The target is an HNH domain-containing protein from Christensenella, possibly just one domain of it.

Target sequence: MKKASTKACEISPEVKRAVAERDGGICVVCGRNVGLPEGHYVPRSKLGMGIPENIVCICRECHEKQHARGCGELVRRRMKEYLEEKYPGFPDEDRVYHKYPEELRL

Starting nanobody, numbered sequentially like the target: QVQLQESGGGLVEAGGSLRLSCLGSGLTYRLSEMGWFRQAPGKEREFVASIFRYGGGTNYADSVKGRFTISRDNAKNTVYLQMSSLKPEDTAVYYCAGLTYRGELVWGQGTQVTVSS

Modelled complex:
């Protein structure tokens, strides 16, 4: 049985399809036509959720650079700018998994 | 801003079926969960059903389990409540509700469902 945080951070097939359609299979960082809908802007290691508001199409090279010292900041900045354009006013803290108390559920 | 608009309410005979729709507009991506509540005259508003926008599944009040089905179409920003085997006790104003990732509630205006015997 998976933890709730692990499940929340995984990218479901539904989300992958939605992101691929949104981004046209293009890496949002470099513009090459080899982007896969697997790029967490807020990374899984920081509990970034697998929702379209946190996921972009990204190529392997840019994805690997995302966490590298120096160039990673540019990659993350481009991902954030892209997501802000698509989802204006969606704050970074809402991209992170939080354990909700029951009173914060419908 | 998120706005919710219900539709599909009306008059139906007992044992019948009705499908409610809730259309979201505006910043709908801020909602993590959407659902339905209902309020009969003289009673408190009560939970009916809910569904997460992504990954979290569904939940139902015991009184409607097996008779009502909630579903979603994220491309249309719409949540549905399929109601079957309706009883006079299901008569109420049905409200669509949305919950943001921050725990903020958004309500629709309500749609009347009346089940006659």
């Amino acid at each position: 049985m998976k933890k709730a945080s692990t499940k929340a951070c995984e990218i479901s097939p539904e989300v992958k399809r939605a992101v691929a359609e949104r981004d046209g299979g293009i890496c949002v960082v470099c513009g090459r036509n080899v982007g896969l809908p697997e790029g967490h802007y807020v990374p899984r290691s920081k509990l970034g959720m697998g929702i379209p508001e946190n996921i972009v199409c990204i190529c392997r090279e840019c994805h690997e650079k995302q966490h590298a010292r120096g160039c990673g900041e540019l990659v993350r900045r481009r991902m954030k700018e892209y997501l802000e354009e698509k989802y204006p006013g969606f704050p970074d803290e809402d991209r992170v998994y939080h354990k909700y108390p029951e009173e914060l559920r419908l | 801003q998120v706005q919710l608009q219900e539709s599909g309410g009306g008059l139906v005979e007992a044992g019948g079926s009705l499908r409610l729709s809730c259309l979201g507009s505006g910043l709908t991506y801020r909602l993590s969960e959407m659902g339905w509540f209902r309020q009969a005259p003289g009673k408190e508003r009560e939970f009916v059903a809910s569904i997460f926008r992504y990954g979290g599944g569904t939940n139902y009040a015991d009184s409607v389990k097996g008779r009502f089905t909630i579903s979603r179409d994220n491309a249309k920003n719409t949540v549905y409540l399929q109601m079957s085997s309706l009883k006079p006790e299901d008569t109420a104003v049905y409200y669509c509700a949305g919950l943001t990732y921050r725990g903020e509630l958004v309500w629709g205006q309500g749609t009347q469902v009346t089940v006659s015997s």

All structures and binding effects here come from computation rather than measurement.

## Mutant 1

What does p.Ser32Asn + p.Phe52Tyr, spanning CDR1 and CDR2, do to the starting design?

Prediction: The effect is negative. Ser32 has no steady contact, while Phe52 rests against target Arg105. The mutant cannot be placed confidently, and neither mutation can be blamed separately. The starting design remains the current lead.

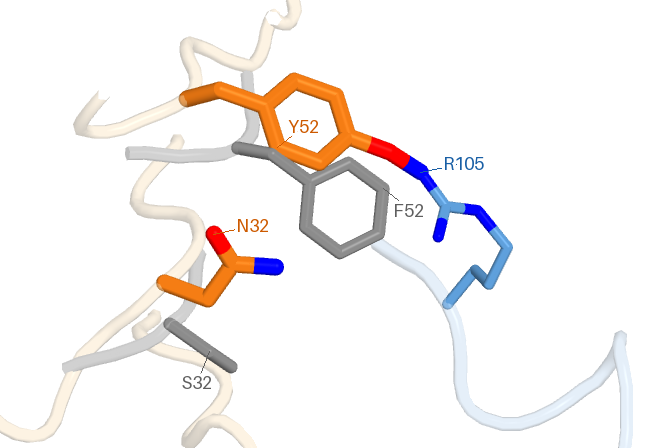
The p.Ser32Asn + p.Phe52Tyr sites near target Arg105, with old side chains gray, new ones orange and target residues blue. The close-ups each come from a single predicted structure, whose polar contacts are dashed; some don't hold up in repeat predictions, and the text doesn't count them.

## Mutant 2

Does p.Gly57Ser in CDR2 matter?

Prediction: Its effect is positive, making this the current lead. Neither glycine nor serine touches the target steadily, but the binder's Gly55 gains a backbone hydrogen bond to target Glu14. Serine is less flexible and may help settle the loop.

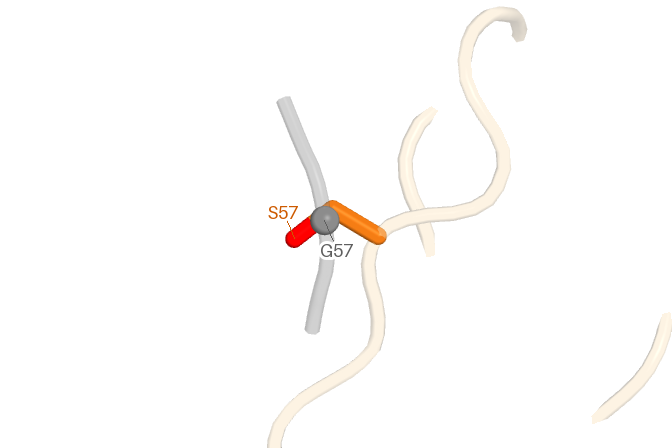
The p.Gly57Ser site, with no target residue close enough to draw.

## Mutant 3

What follows when p.Glu33Ala + p.Glu104Ile removes acids from CDR1 and CDR3?

Prediction: The effect is positive, and both mutations are carried forward. Ala33 only grazes target Leu106, giving up glutamate's hydrogen bond to that backbone and salt bridge to target Arg105. Binder position 104 makes no steady contact either way. Binder Phe52 leaves Arg105, while Tyr54 gains packing on target Ile51 and Glu53. Shedding negative charge may suit this acid-rich site, though the mutations' shares are unknown.

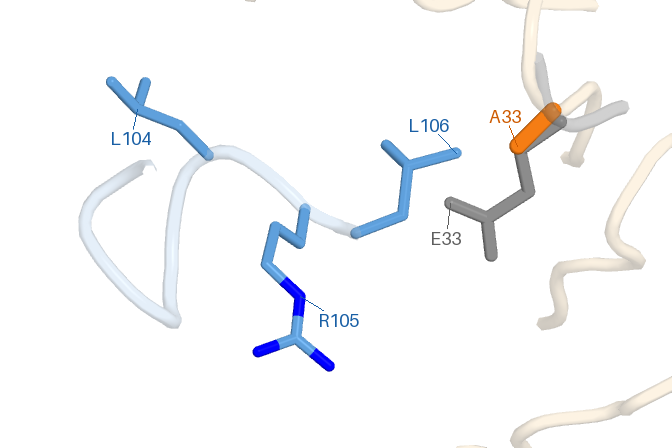
The p.Glu33Ala site beside target Leu104, Arg105 and Leu106.

## Mutant 4

How does p.Arg30Asn in CDR1 fare?

Prediction: The effect is strongly negative. Arg30 lies against target Pro91 and pairs with Asp94, whereas asparagine merely brushes Gly89 and Phe90. Binder Arg102 picks up a salt bridge to Asp94, but Tyr54 loses target Glu53. A short polar side chain probably offers this largely nonpolar patch too little.

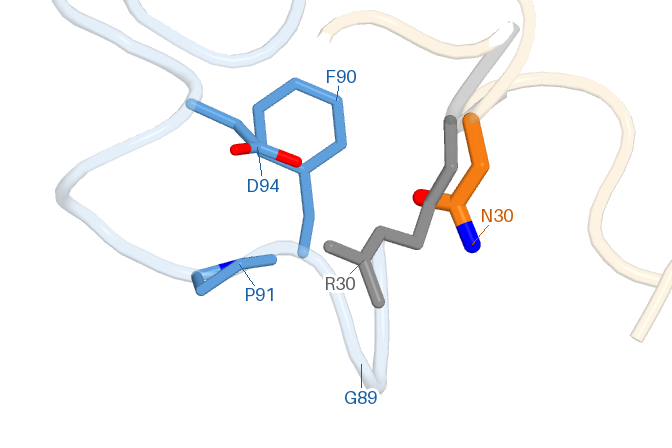
The p.Arg30Asn site with target Gly89, Phe90, Pro91 and Asp94.

## Mutant 5

What happens to CDR2 with p.Tyr54Gly + p.Gly55Arg?

Prediction: A large negative effect results, with no reliable pose. In the current lead, Tyr54 covers target Val15, Ile51, Pro52 and Glu53 and hydrogen-bonds to Glu53, while Gly55's backbone bonds to target Glu14. Removing the ring, crowding the loop with arginine, or both could be responsible.

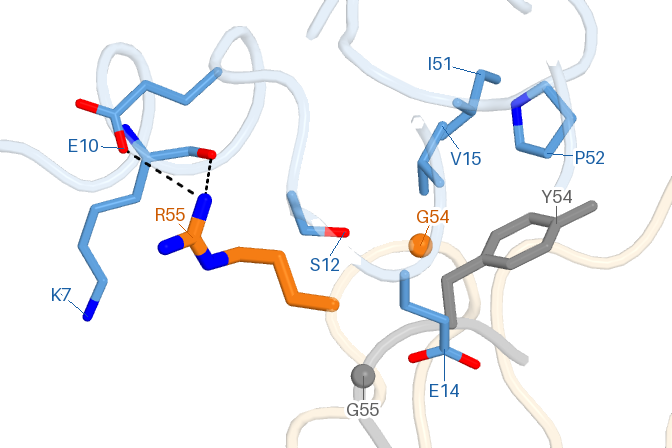
The p.Tyr54Gly + p.Gly55Arg sites near target Glu14, Val15, Ile51 and Pro52.

## Mutant 6

What about the chemically conservative pair p.Arg30Lys + p.Leu105Phe, in CDR1 and CDR3?

Prediction: The effect is negative. Lysine keeps the charge but not arginine's contacts with target Pro91 and Asp94, only skimming Gly89 and Phe90. Binder position 105 trades a faint touch on target Leu106 for one on Leu104. CDR2 also loses hydrogen bonds to target Glu14 and Glu53. Charge alone seems insufficient to preserve position 30's contacts, although Phe105 may share the blame.

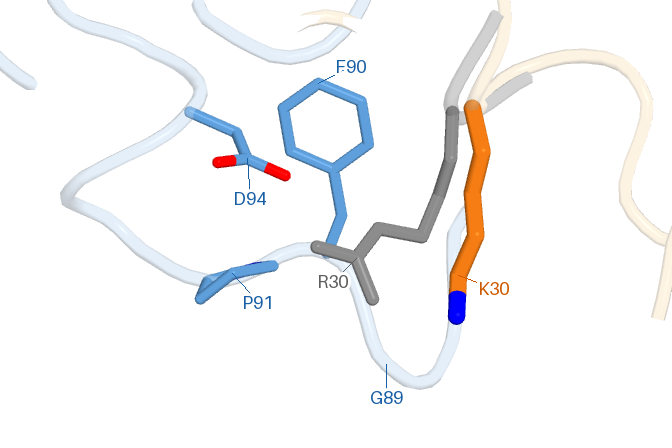
The p.Arg30Lys site with target Gly89, Phe90, Pro91 and Asp94.

## Mutant 7

What does an acid do in CDR2, through p.Tyr54Asp?

Prediction: The effect is sharply negative, and the binder's placement becomes uncertain. Aspartate probably cannot replace the ring's cover of target Val15, Ile51 and Pro52, and its charge may repel target Glu14 and Glu53.

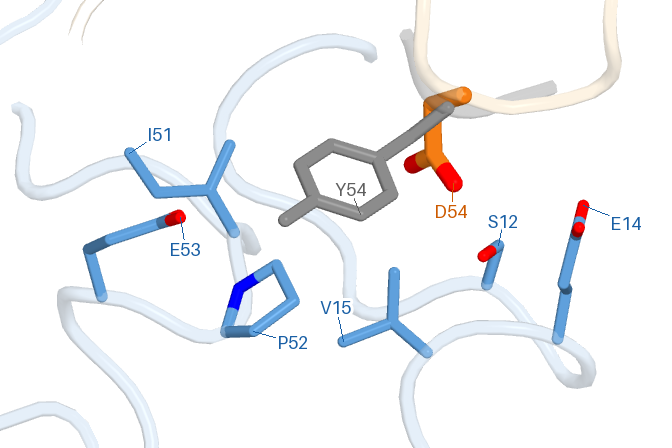
The p.Tyr54Asp site among target Glu14, Val15, Ile51, Pro52 and Glu53.

## Mutant 8

And a small hydrophobic residue there, p.Tyr54Val?

Prediction: This has a negative effect, though milder than aspartate's. Valine just reaches target Glu14, Val15 and Pro52, losing tyrosine's packing and its hydrogen bond to Glu53. The patch appears to reward size as well as nonpolar surface.

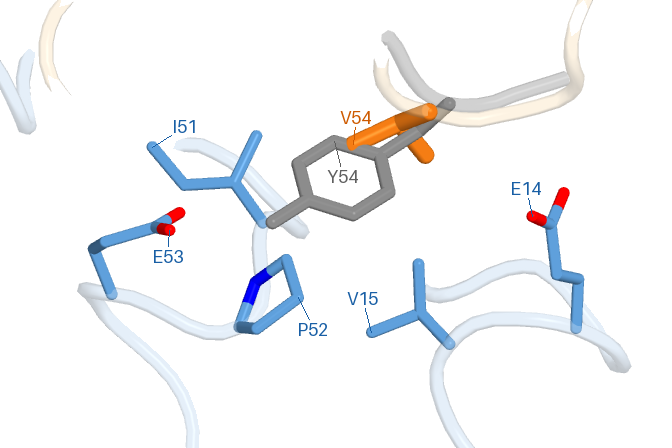
The p.Tyr54Val site among target Glu14, Val15, Ile51, Pro52 and Glu53.

## Mutant 9

How does the design respond to p.Tyr101Ala in CDR3?

Prediction: The effect is negative. Tyr101 nestles against target Met49, Ile51, Phe90 and Asp94, and its backbone hydrogen-bonds to target Tyr100. Alanine retains only glancing contact with target His98 and Tyr100. New contacts from binder Phe47 and Asn59 to target Arg105 apparently do not compensate for losing the tyrosine.

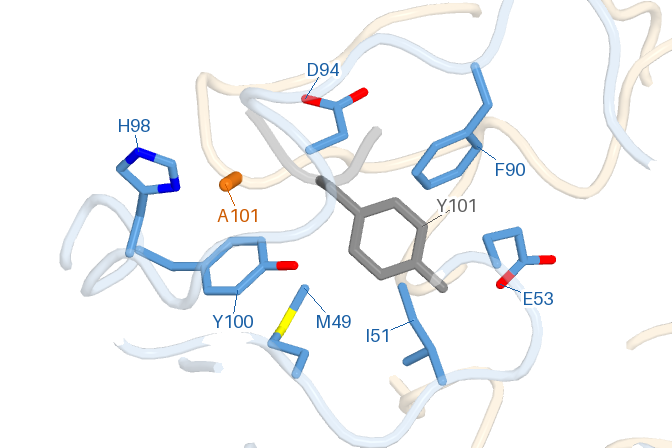
The p.Tyr101Ala site with target Met49, Ile51, Phe90, Asp94, His98 and Tyr100.

## Mutant 10

What comes of p.Tyr29Phe + p.Ile104Thr, in CDR1 and CDR3?

Prediction: The pair has a strongly negative effect and yields no dependable pose. Tyr29 sits against target Glu53, Tyr87, Pro88 and Phe90 and hydrogen-bonds to Pro88's backbone; binder Ile104 has no steady partner. Losing the tyrosine hydroxyl is a plausible cause, but threonine's effect is not isolated.

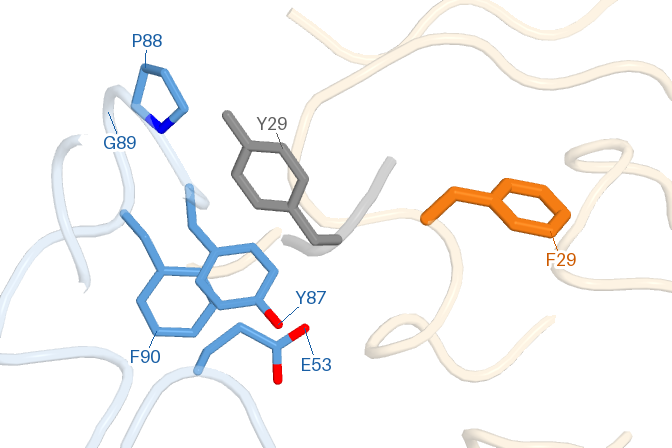
The p.Tyr29Phe variant laid onto the earlier design's pose, near target Glu53, Tyr87, Pro88 and Phe90.

## Mutant 11

What if CDR3 loses only a hydroxyl, with p.Tyr101Phe?

Prediction: The effect is negative and large. Phenylalanine keeps the packing on target Met49, Ile51, Phe90 and Asp94, but the backbone hydrogen bond to target Tyr100 disappears. The hydroxyl may matter for fit, yet the contacts do not explain why phenylalanine fares worse than alanine.

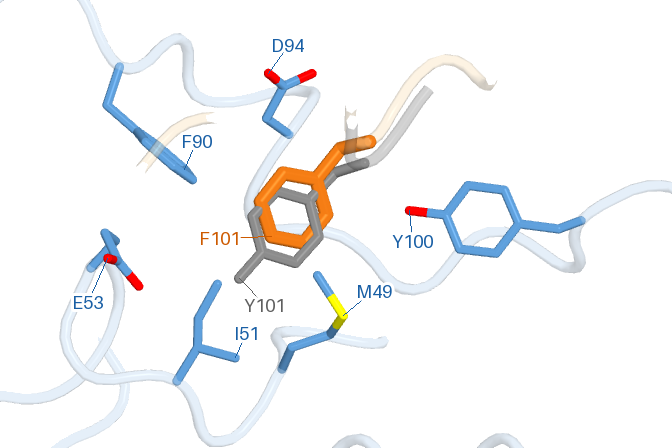
The p.Tyr101Phe site with target Met49, Ile51, Phe90, Asp94 and Tyr100.

## Mutant 12

How do p.Arg30Leu + p.Ser32Asn work together in CDR1?

Prediction: Their effect is positive, giving a new current lead. Leucine exchanges arginine's contacts with target Pro91 and Asp94 for packing on Phe90. Asn32 hydrogen-bonds to target Tyr100, where serine had no steady contact. These gains seem to outweigh the lost salt bridge and binder Tyr54's release of target Glu53, though neither mutation earns separate credit.

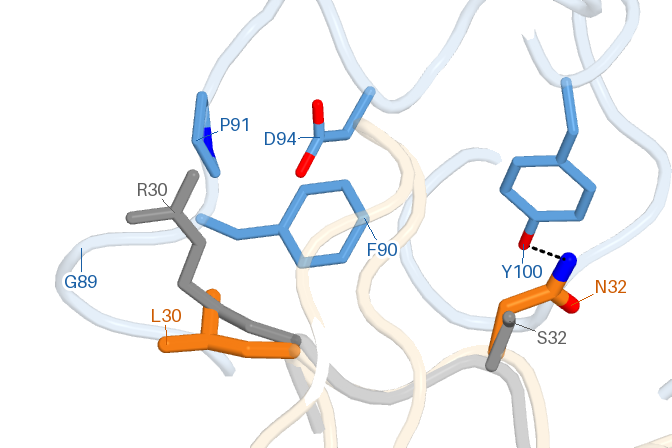
The p.Arg30Leu + p.Ser32Asn sites with target Phe90, Pro91, Asp94 and Tyr100.

## Mutant 13

What does p.Leu30Gly do to this revised CDR1?

Prediction: The effect comes out negative. Glycine abandons target Phe90, and neighbouring binder Tyr29 loses packing on target Glu53 and Pro88, despite new framework contacts with target Glu103 and Leu104. Leucine probably supplies hydrophobic contact while helping to hold the loop's shape.

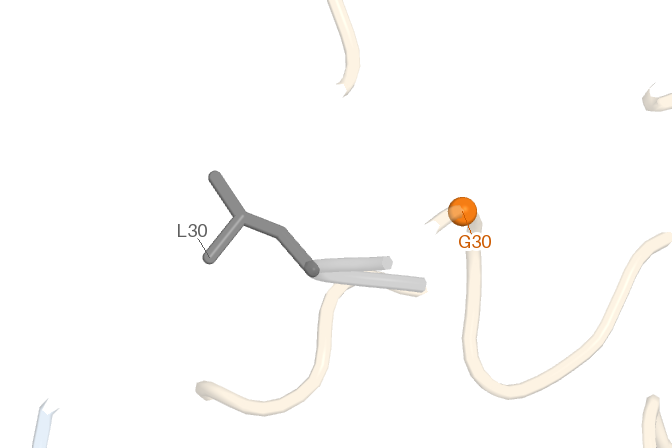
The p.Leu30Gly site, with the old binder laid onto the new pose and no target residue close enough to draw.

## Mutant 14

What of p.Leu30Trp + p.Phe52Lys, across CDR1 and CDR2?

Prediction: A strongly negative effect follows. Tryptophan still meets target Phe90, but lysine loses Phe52's packing on target Leu106 and finds no replacement. Binder Asn32 and Thr100 also lose their hydrogen bonds to target Tyr100. A charge may be unwelcome beside Leu106, or tryptophan may distort CDR1.

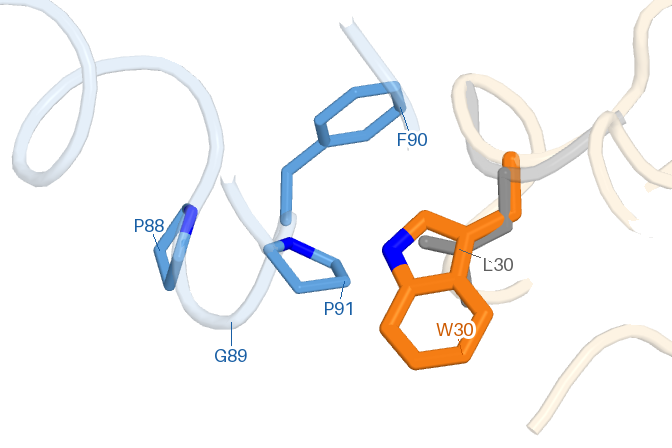
The p.Leu30Trp site near target Pro88, Gly89, Phe90 and Pro91.

## Mutant 15

What does a larger ring in CDR1, p.Tyr29Trp, bring?

Prediction: Its effect is heavily negative. Tryptophan keeps tyrosine's packing on target Glu53, Tyr87, Pro88 and Phe90, and even the hydrogen bond to Pro88's backbone. Only binder Thr100's backbone bond to target Tyr100 is lost, so the contacts hardly explain so large a drop.

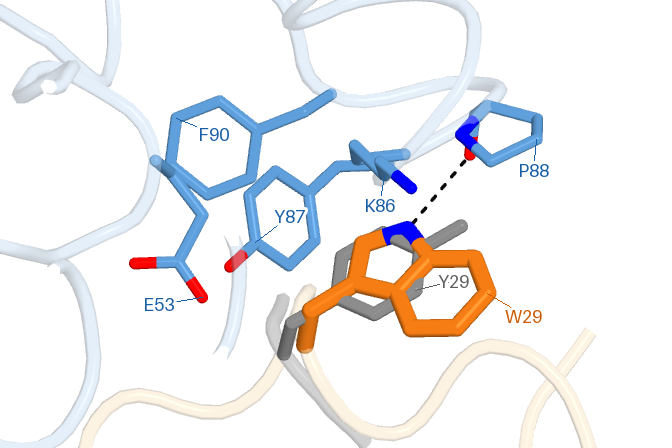
The p.Tyr29Trp site among target Glu53, Tyr87, Pro88 and Phe90.

## Mutant 16

And a smaller side chain there, p.Tyr29Val?

Prediction: The effect is strongly negative, with no trustworthy pose. Valine has neither a ring to lay against target Tyr87 and Phe90 nor a side-chain donor for Pro88's backbone. Together with the tryptophan result, this suggests a need for tyrosine's particular geometry.

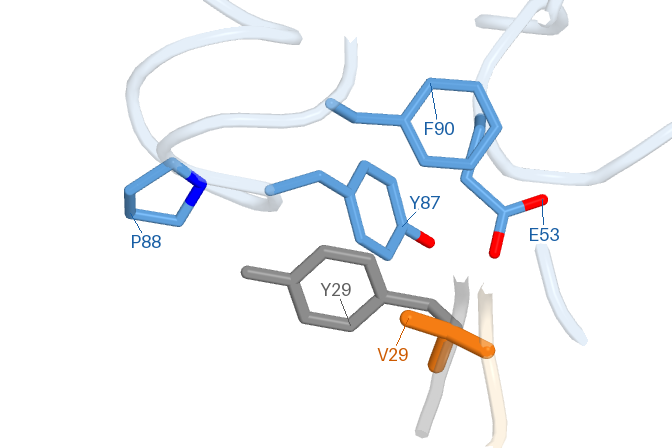
The p.Tyr29Val site among target Glu53, Tyr87, Pro88 and Phe90.

## Mutant 17

What does a larger side chain in CDR3, p.Leu99Trp, bring?

Prediction: Its effect is positive, and the mutant becomes the current lead. Leucine touches target Tyr100, Leu104 and Leu106; tryptophan lies against Glu103 and Leu104. Binder Ala33 now meets Leu104, Phe47 meets Glu103, and Ser50 hydrogen-bonds to Glu103's backbone. The broad ring may seat the target's C-terminal tail better, offsetting the lost hydrogen bonds from binder Asn32 and Thr100 to target Tyr100.

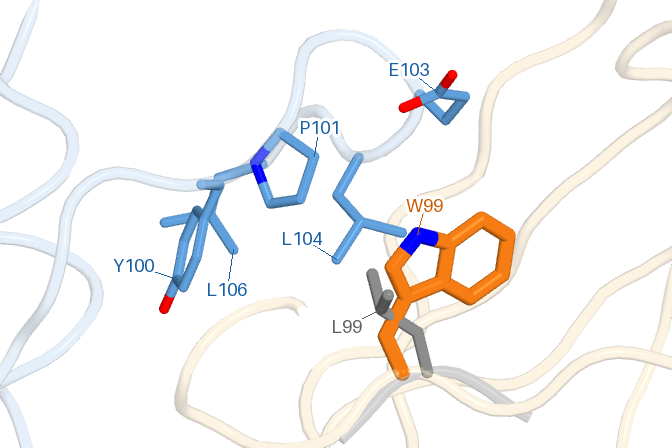
The p.Leu99Trp site with target Tyr100, Glu103, Leu104 and Leu106.

## Mutant 18

How does CDR2 take p.Ser50Lys + p.Phe52Gln?

Prediction: The effect is markedly negative. Lysine forfeits serine's hydrogen bond to the target's Glu103 backbone and only brushes Arg105. Glutamine loses all of Phe52's packing on target Tyr100, Leu104, Arg105 and Leu106. Binder Ala33, Phe47 and Ser57 also lose contacts with the tail, suggesting that one or both mutations disrupt its seat.

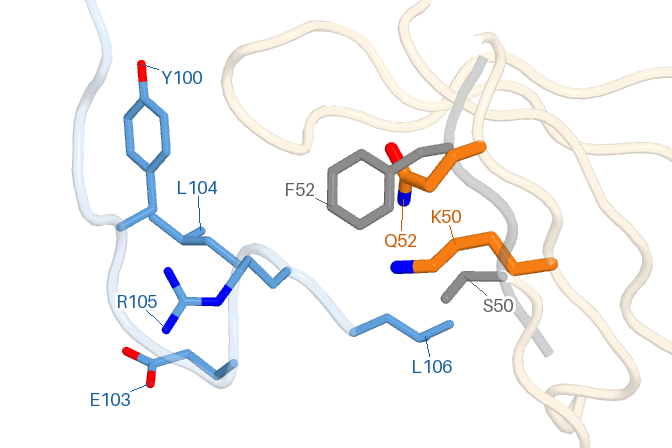
The p.Ser50Lys + p.Phe52Gln sites with target Tyr100, Glu103, Leu104, Arg105 and Leu106.

## Mutant 19

What happens to CDR3 with p.Tyr101Asn + p.Arg102Glu?

Prediction: The effect is strongly negative. The pose shifts, and asparagine hydrogen-bonds to target Asp94 and Tyr100 but loses tyrosine's packing on Met49, Ile51 and Phe90. Glutamate gives up arginine's contact with target His98. The new hydrogen bonds probably cannot offset lost hydrophobic contact, added negative charge near target acids, or both.

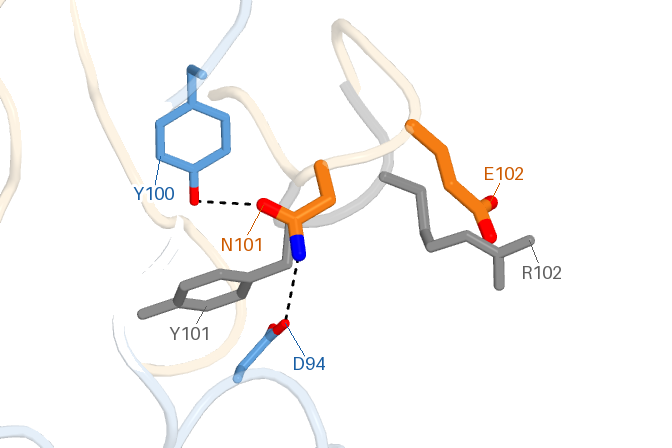
The p.Tyr101Asn + p.Arg102Glu sites near target Asp94 and Tyr100, with the old binder laid onto the new pose.

## What the target wants

The best design is mutant 17, carrying p.Arg30Leu + p.Ser32Asn + p.Glu33Ala + p.Gly57Ser + p.Leu99Trp + p.Glu104Ile. Its modelled interface is confident, and its predicted binding is far better than the starting design's.

Final sequence: QVQLQESGGGLVEAGGSLRLSCLGSGLTYLLNAMGWFRQAPGKEREFVASIFRYGGSTNYADSVKGRFTISRDNAKNTVYLQMSSLKPEDTAVYYCAGWTYRGILVWGQGTQVTVSS

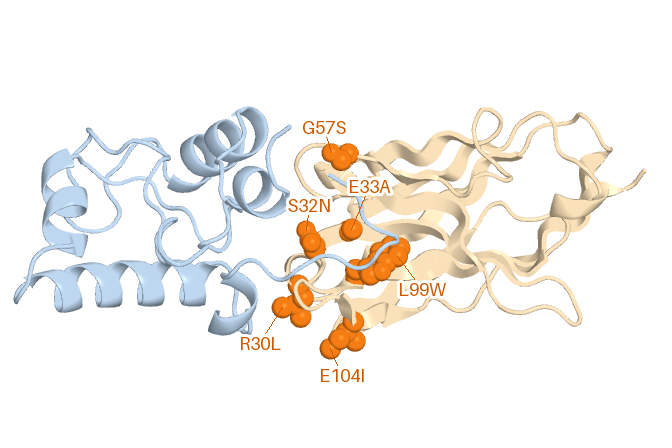
The whole final complex, with the target pale blue, the binder pale orange and side chains that differ from the start as orange spheres.

The predictions favor keeping the binder's tyrosines at 29, against target Tyr87, Pro88 and Phe90; at 54, over target Val15 and Pro52; and at 101, against target Met49, Ile51 and Phe90. Every replacement tried at these positions has a negative predicted effect, even aromatic ones that preserve the packing. Binder position 30 suits a medium hydrophobic side chain, leucine, beside target Phe90.

For the target's tail, Glu103 to Leu106, the predictions favor broad rings at binder Trp99 and Phe52, supported by framework Phe37 and Phe47, with small residues at 33, 50 and 57. The evidence for 33, 50 and 52 comes only from paired mutations. Binder Arg53 and Arg72 form salt bridges to target Glu53 and Glu14, but remain untested.

Overall, the predictions favor close-fitting aromatic and hydrophobic contacts. They argue against trading the interface rings for small or polar residues, stripping the side chain from position 30, or adding acids beside the target's own.